# Reshaping a minibinder against a HicB-like antitoxin

The target was the HicB-like antitoxin of toxin-antitoxin system domain-containing protein from Secundilactobacillus oryzae.

Target sequence: MNTDLVSYPALFTPIANEHFLVSFPDIPGAFATANNLQDAFSVAVNTLGTLATKEKELPAPSALSCPQIELDGSMTVLITADVSNIKSPPNKKGF

Starting minibinder: NNSKKTKREKQVNKLIDELFEEFMKRAEKIAPGKKKLIGKQFIKFAKDVPKIVKSPDYDKLSIKELKKKFKKAMDKHLKKLKKLVQ

All structures and changes in binding described here were predicted by computation, not measured.

## Helix 1 beside target H19

Round 1 applied K5S + N13L to the starting design, the first baseline. Binder K5 had hydrogen-bonded to target H19 and the N35 backbone, and binder N13 to target N17 and H19. The modelled interaction got weaker. In a shifted pose, S5 had no lasting partner and L13 lay against target I15 and H19. Nonpolar contact apparently did not repay the lost hydrogen bonds.

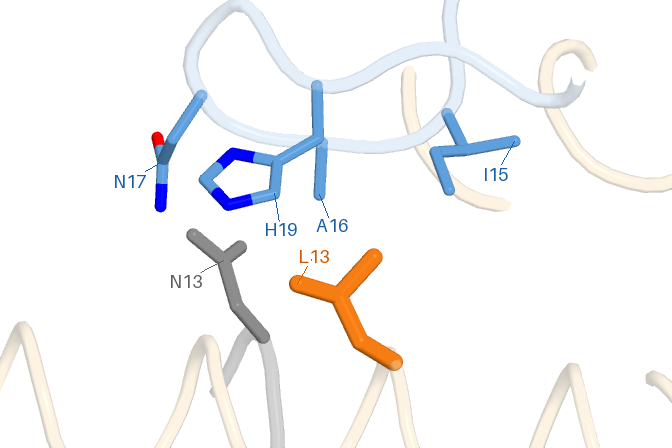
N13L near target I15, N17 and H19, with the old side chain gray, the new one orange and target residues blue. Here and below, any dashes link polar atoms that lie close in one sampled model; the text follows the consensus of the predictions, so the two can differ.

Round 2 tried N13L + Y58R, replacing the same asparagine and a loop tyrosine that grazed target N17. It came out far behind in the prediction. The pose moved, L13 met target I15, H19 and T33, and R58 found no partner. Leucine's inability to hydrogen-bond may have mattered in both rounds.

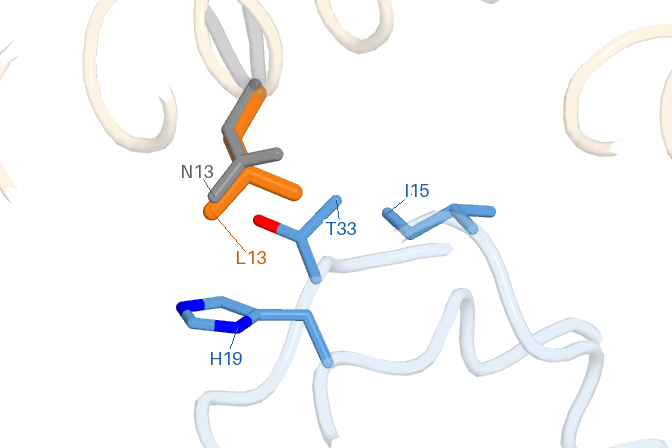
N13L with target I15, H19 and T33, the old binder overlaid on the new pose.

## Around target L21, F31, H19 and P28

Round 3 made F42Q + A46R in helix 2. Binder F42 had rested on target L21 and F31, while A46 brushed target P14, I15 and L21. The pair was predicted to destabilize the complex greatly. No reliable pose emerged, but polar and charged side chains plausibly suited this hydrophobic patch poorly.

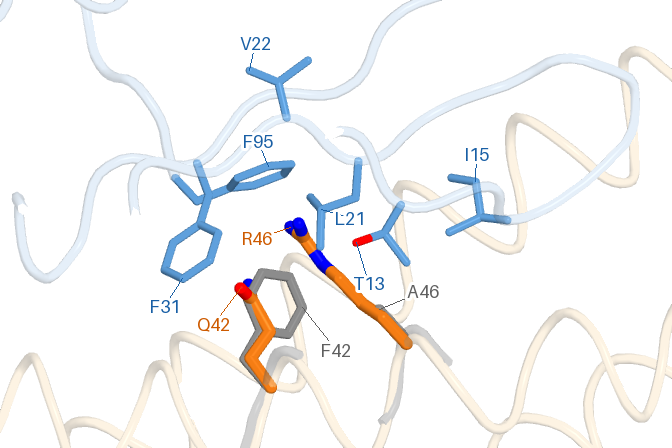
F42Q + A46R overlaid on the baseline pose, near target I15, L21 and F31.

Round 4 combined N1R + E9K + F42H. Binder N1 had touched target N36, E9 target N17, and F42 the hydrophobic patch. A much weaker binder was expected. R1 made no stable contact, K9 stayed on target N17, and H42 kept target F31 but lost L21, possibly leaving the patch poorly covered.

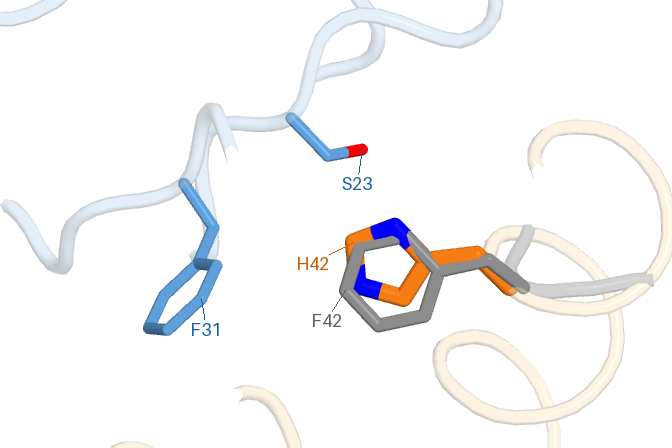
F42H with target S23 and F31, the old binder overlaid on the new pose.

In round 5, K5R + N13S replaced both binder residues that hydrogen-bonded to target H19. The modelled interaction became far weaker. The binder could not be placed with confidence, so contacts offered no explanation.

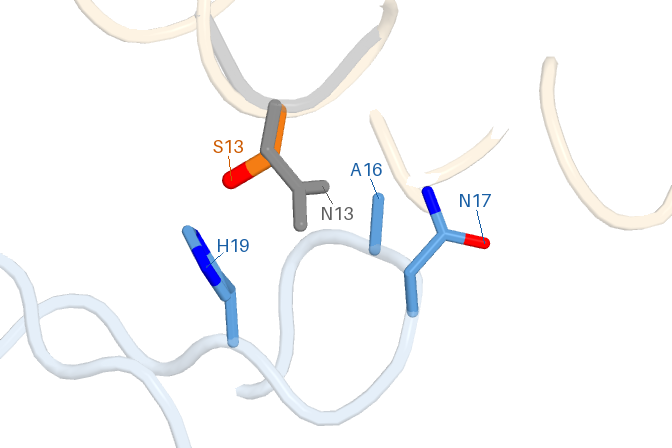
N13S overlaid on the baseline pose, near target A16, N17 and H19.

Round 6 introduced K35V + K36I, where two helix 2 lysines had leaned on target P28. The prediction put it far behind, without a dependable pose. Adjacent beta-branched residues may have strained the helix or lacked lysine's reach.

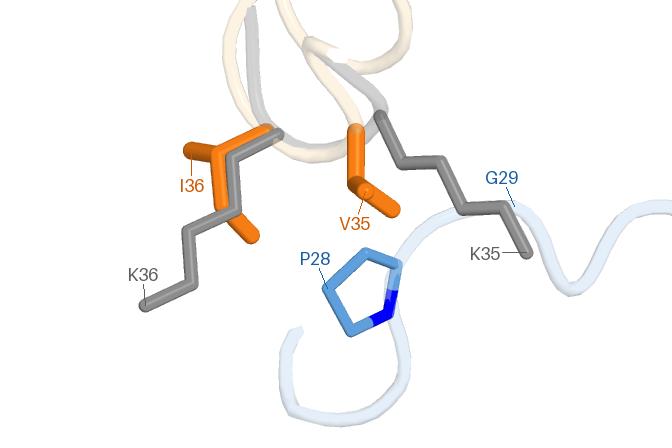
K35V + K36I overlaid on the baseline pose, near target P28 and G29.

## Along the target's strands and the N17 loop

Round 7 tested K5E + F42L + V53W. Binder K5 had bonded to target H19 and N35, F42 had covered target L21 and F31, and V53 had touched target A16. The changes were predicted to destabilize the complex. L42 kept both partners, and W53 spread over target I15, A16 and N17, bonding to the I15 backbone. However, E5 disengaged and binder E9 and N13 lost target N17, losses that perhaps outweighed the gains.

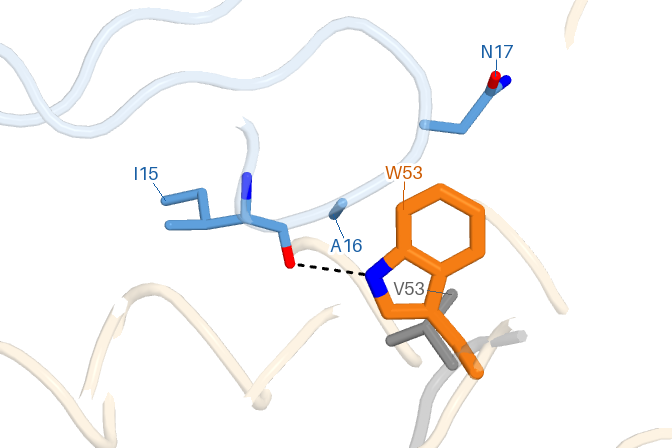
V53W with target I15, A16 and N17.

Round 8 brought E9Q + F42M, where E9 had touched target N17 and F42 target L21 and F31. The variant was expected to be a weaker binder. Q9 retained its contact, but the pose shifted and M42 only skimmed target S23 and F24. Leaving the hydrophobic patch was a likely cost.

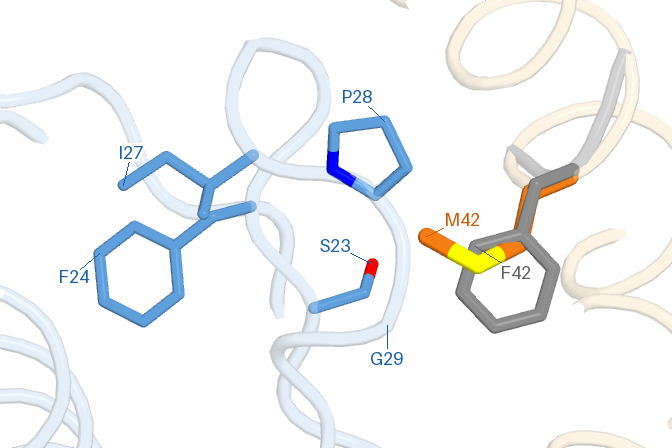
F42M with target S23, F24 and P28, the old binder overlaid on the new pose.

Round 9, E9D + F42Y + K47R, revisited those positions and added binder K47, which lay on target T13 and formed salt bridges with E70 and D72. The modelled interaction weakened sharply. In an altered pose, D9 hydrogen-bonded to target N17, but Y42 kept only target F31 and R47 only target E70. Either helix 2 replacement could have been a poor fit.

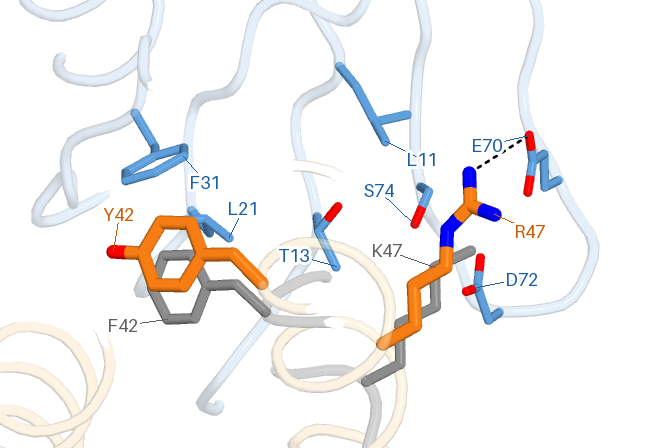
F42Y + K47R with target T13, L21, F31, E70 and D72.

Round 10 made N1M + E9Q + I43D, at residues that had touched target N36, N17 and F31, respectively. It came out behind in the prediction. Only Q9 kept its partner, the pose moved, and binder N13 lost its hydrogen bonds. A carboxylate probably suited the surface around target F31 less well than isoleucine.

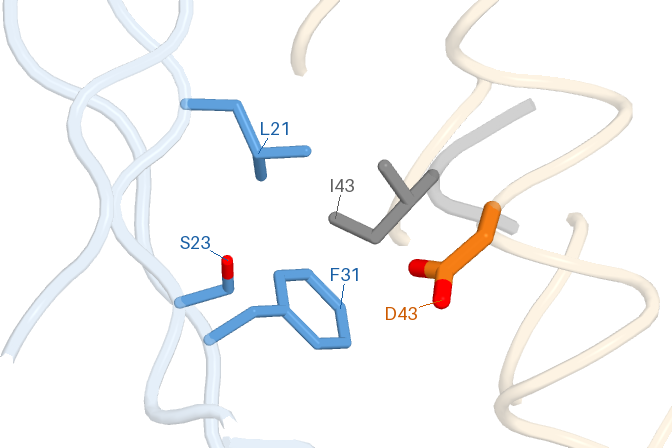
I43D with target L21, S23 and F31.

Round 11 tried E9K + D17P + P50L. Binder E9 had contacted target N17, D17 had grazed target H19 and T33, and P50 had sat on target I15. Strong destabilization of the complex was predicted, with no trustworthy pose. Proline lacks a backbone amide hydrogen and may have disrupted helix 1, though its effect was not isolated.

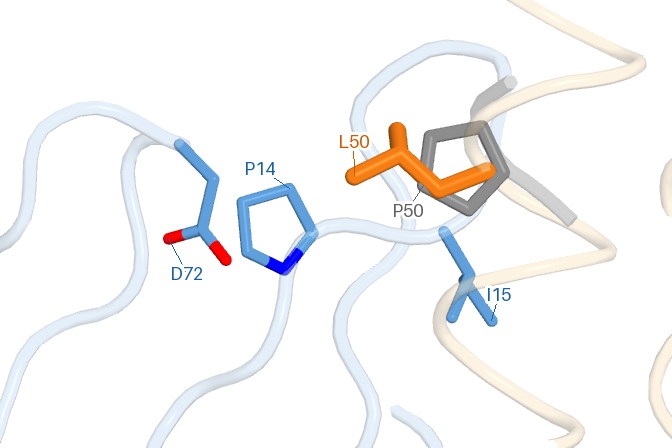
P50L overlaid on the baseline pose, near target P14, I15 and D72.

In round 12, E21L + K47W replaced a glutamate touching target F95 and the lysine bridging target E70 and D72. The design was expected to bind far more weakly. Its pose was uncertain, but tryptophan cannot form salt bridges, which suggested one cause.

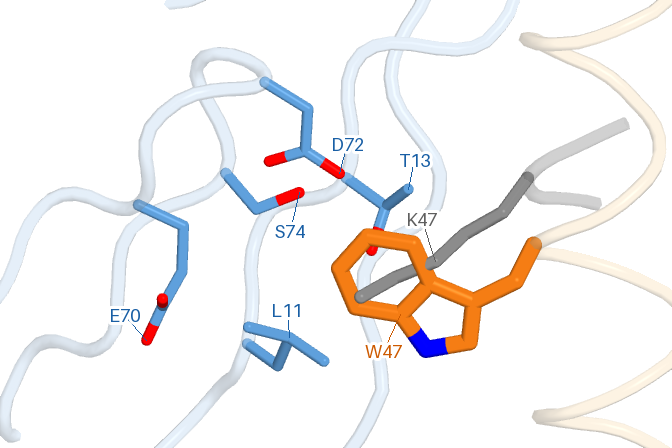
K47W with target T13, E70 and D72.

Round 13 combined N1S + E9D + V49L, at residues that had contacted target N36, N17 and I15, respectively. The modelled interaction got stronger, and all three changes entered the baseline. S1 had no regular partner, D9 stayed against target N17, and L49 only brushed target I15. Binder D17 gained a hydrogen bond to target H19 as binder N13 lost its own bonds. These contacts did not clearly explain the gain.

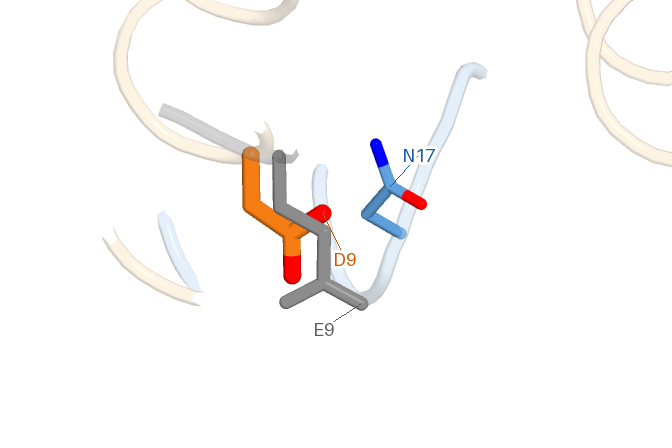
E9D with target N17.

## Facing target I15 and L11

Round 14 applied V12L + I16H + V53I to the new baseline. Binder V12 had grazed target N17, I16 had grazed target I15 and A16, and V53 had rested on target A16. The variant fell far behind in the prediction. L12 remained peripheral, while H16 and I53 both met target I15. Crowding there might explain why binder D17, I43 and K47 lost target H19, F31 and T13, respectively.

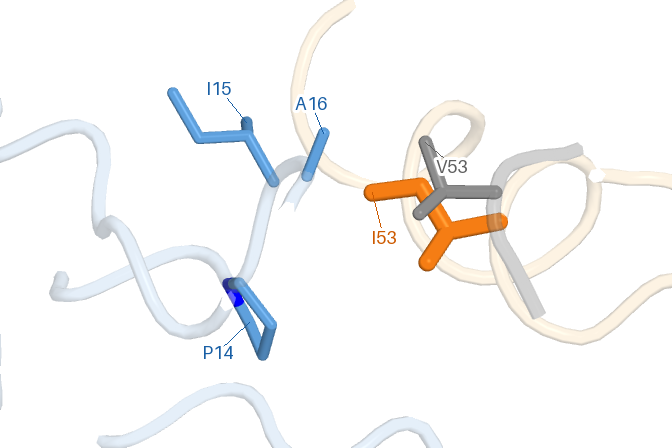
V53I with target P14, I15 and A16, the old binder overlaid on the new pose.

Round 15 tested I43F + A46S + L49Y. Binder I43 had lain on target L11 and F31, A46 had skimmed target T13, P14, I15 and L21, and L49 had brushed target I15. A far weaker binder was expected, and no convincing pose was found. The aromatic rings may have been too bulky for this face.

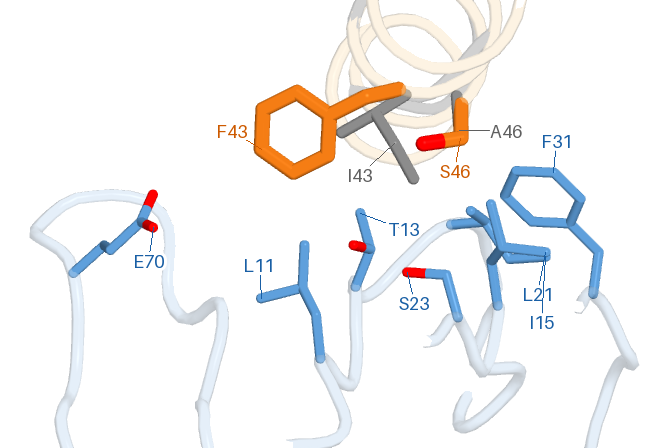
I43F + A46S overlaid on the baseline pose, near target L11, T13, L21 and F31.

Round 16 made I43F + L49F, again replacing the residues facing target L11, F31 and I15 but keeping binder A46. This too was predicted to destabilize the complex greatly. F43 contacted target L11 and T13, F49 hardly reached target I15, and binder K47 lost its bridge to target E70. Added bulk possibly disturbed that charge pairing.

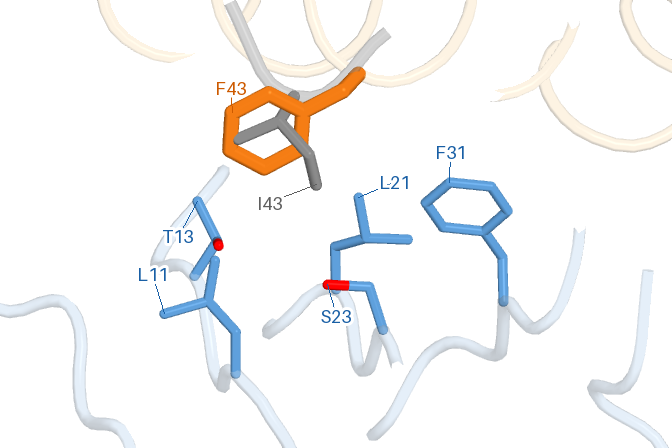
I43F with target L11, T13 and F31.

## Near the target's F24 and N17 loops

Round 17 introduced G39Q + F42L. Binder G39 had only grazed target F31, while F42 covered target L21 and F31. The pair came out ahead in the prediction and joined the baseline. Q39 hydrogen-bonded to the target F24 backbone, and L42 kept both partners. Binder A46 and L49 settled onto target L21 and I15, although binder I43 left target F31. A new polar anchor and a closer fit plausibly helped, but neither change was tested alone.

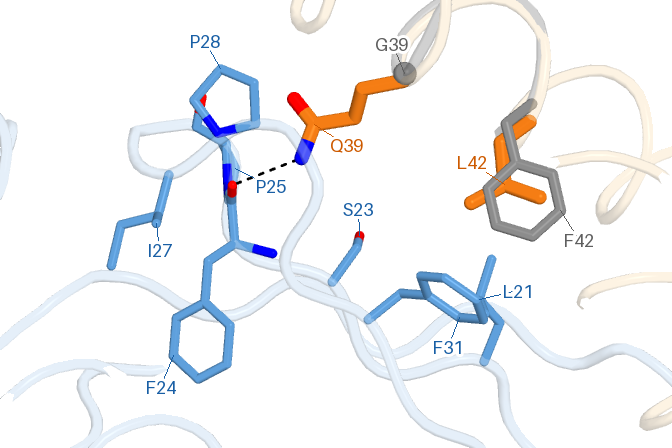
G39Q + F42L with target L21, F24 and F31.

Round 18 tried S3K + D9E. Binder S3 had no persistent contact, and D9 now hydrogen-bonded to target N17. The modelled interaction was essentially unchanged, so the baseline stayed. Neither K3 nor E9 held a contact, suggesting that this hydrogen bond contributed little.

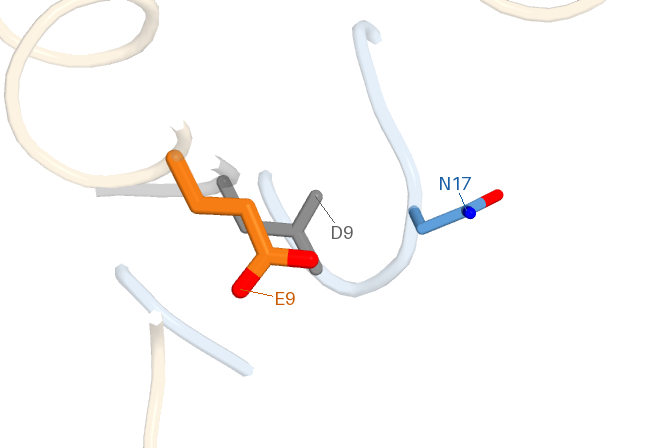
D9E with target N17.

## The whole interface

The best design came from round 17 and carried N1S + E9D + G39Q + F42L + V49L. It had a confidently modelled interface and was expected to be a far stronger binder than the start.

Final sequence: SNSKKTKRDKQVNKLIDELFEEFMKRAEKIAPGKKKLIQKQLIKFAKDLPKIVKSPDYDKLSIKELKKKFKKAMDKHLKKLKKLVQ

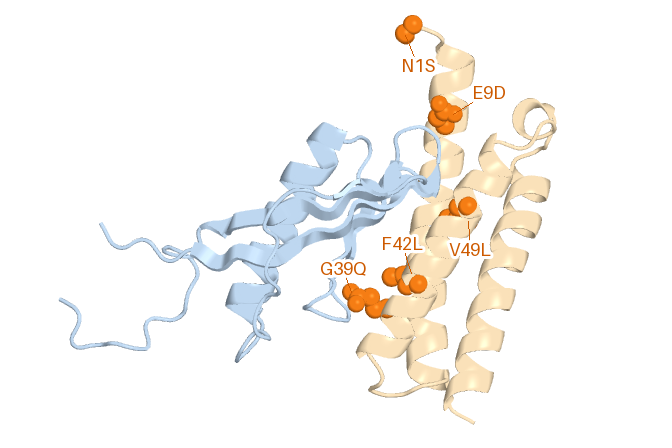
The final complex, with the target pale blue, the binder pale orange and side chains that differ from the start as orange spheres.

The predictions favored a closely fitting nonpolar face over the target's strands. Binder F20 covered target I15, L21 and T33, while binder M24, L42, I43 and A46 shared target L11, L21 and F31. Binder L49, P50 and V53 lined target I15 and A16. At binder position 42, leucine and phenylalanine were the only residues tried that reached both target L21 and F31.

Around that face, the favored design had long lysines at 35 and 36 against target P28, glutamine at 39 bonding to the target F24 backbone, and lysine at 47 pairing with target E70 and D72. Binder D17 hydrogen-bonded to target H19 and T33, with binder N13 alongside.

The predictions disfavored designs with polar or charged residues at binder positions 42, 43 or 46, aromatics at 43 and 49 together, proline within helix 1, or replacements of N13, K35, K36 or K47. Because every round changed several residues, these preferences remained inferences from combinations.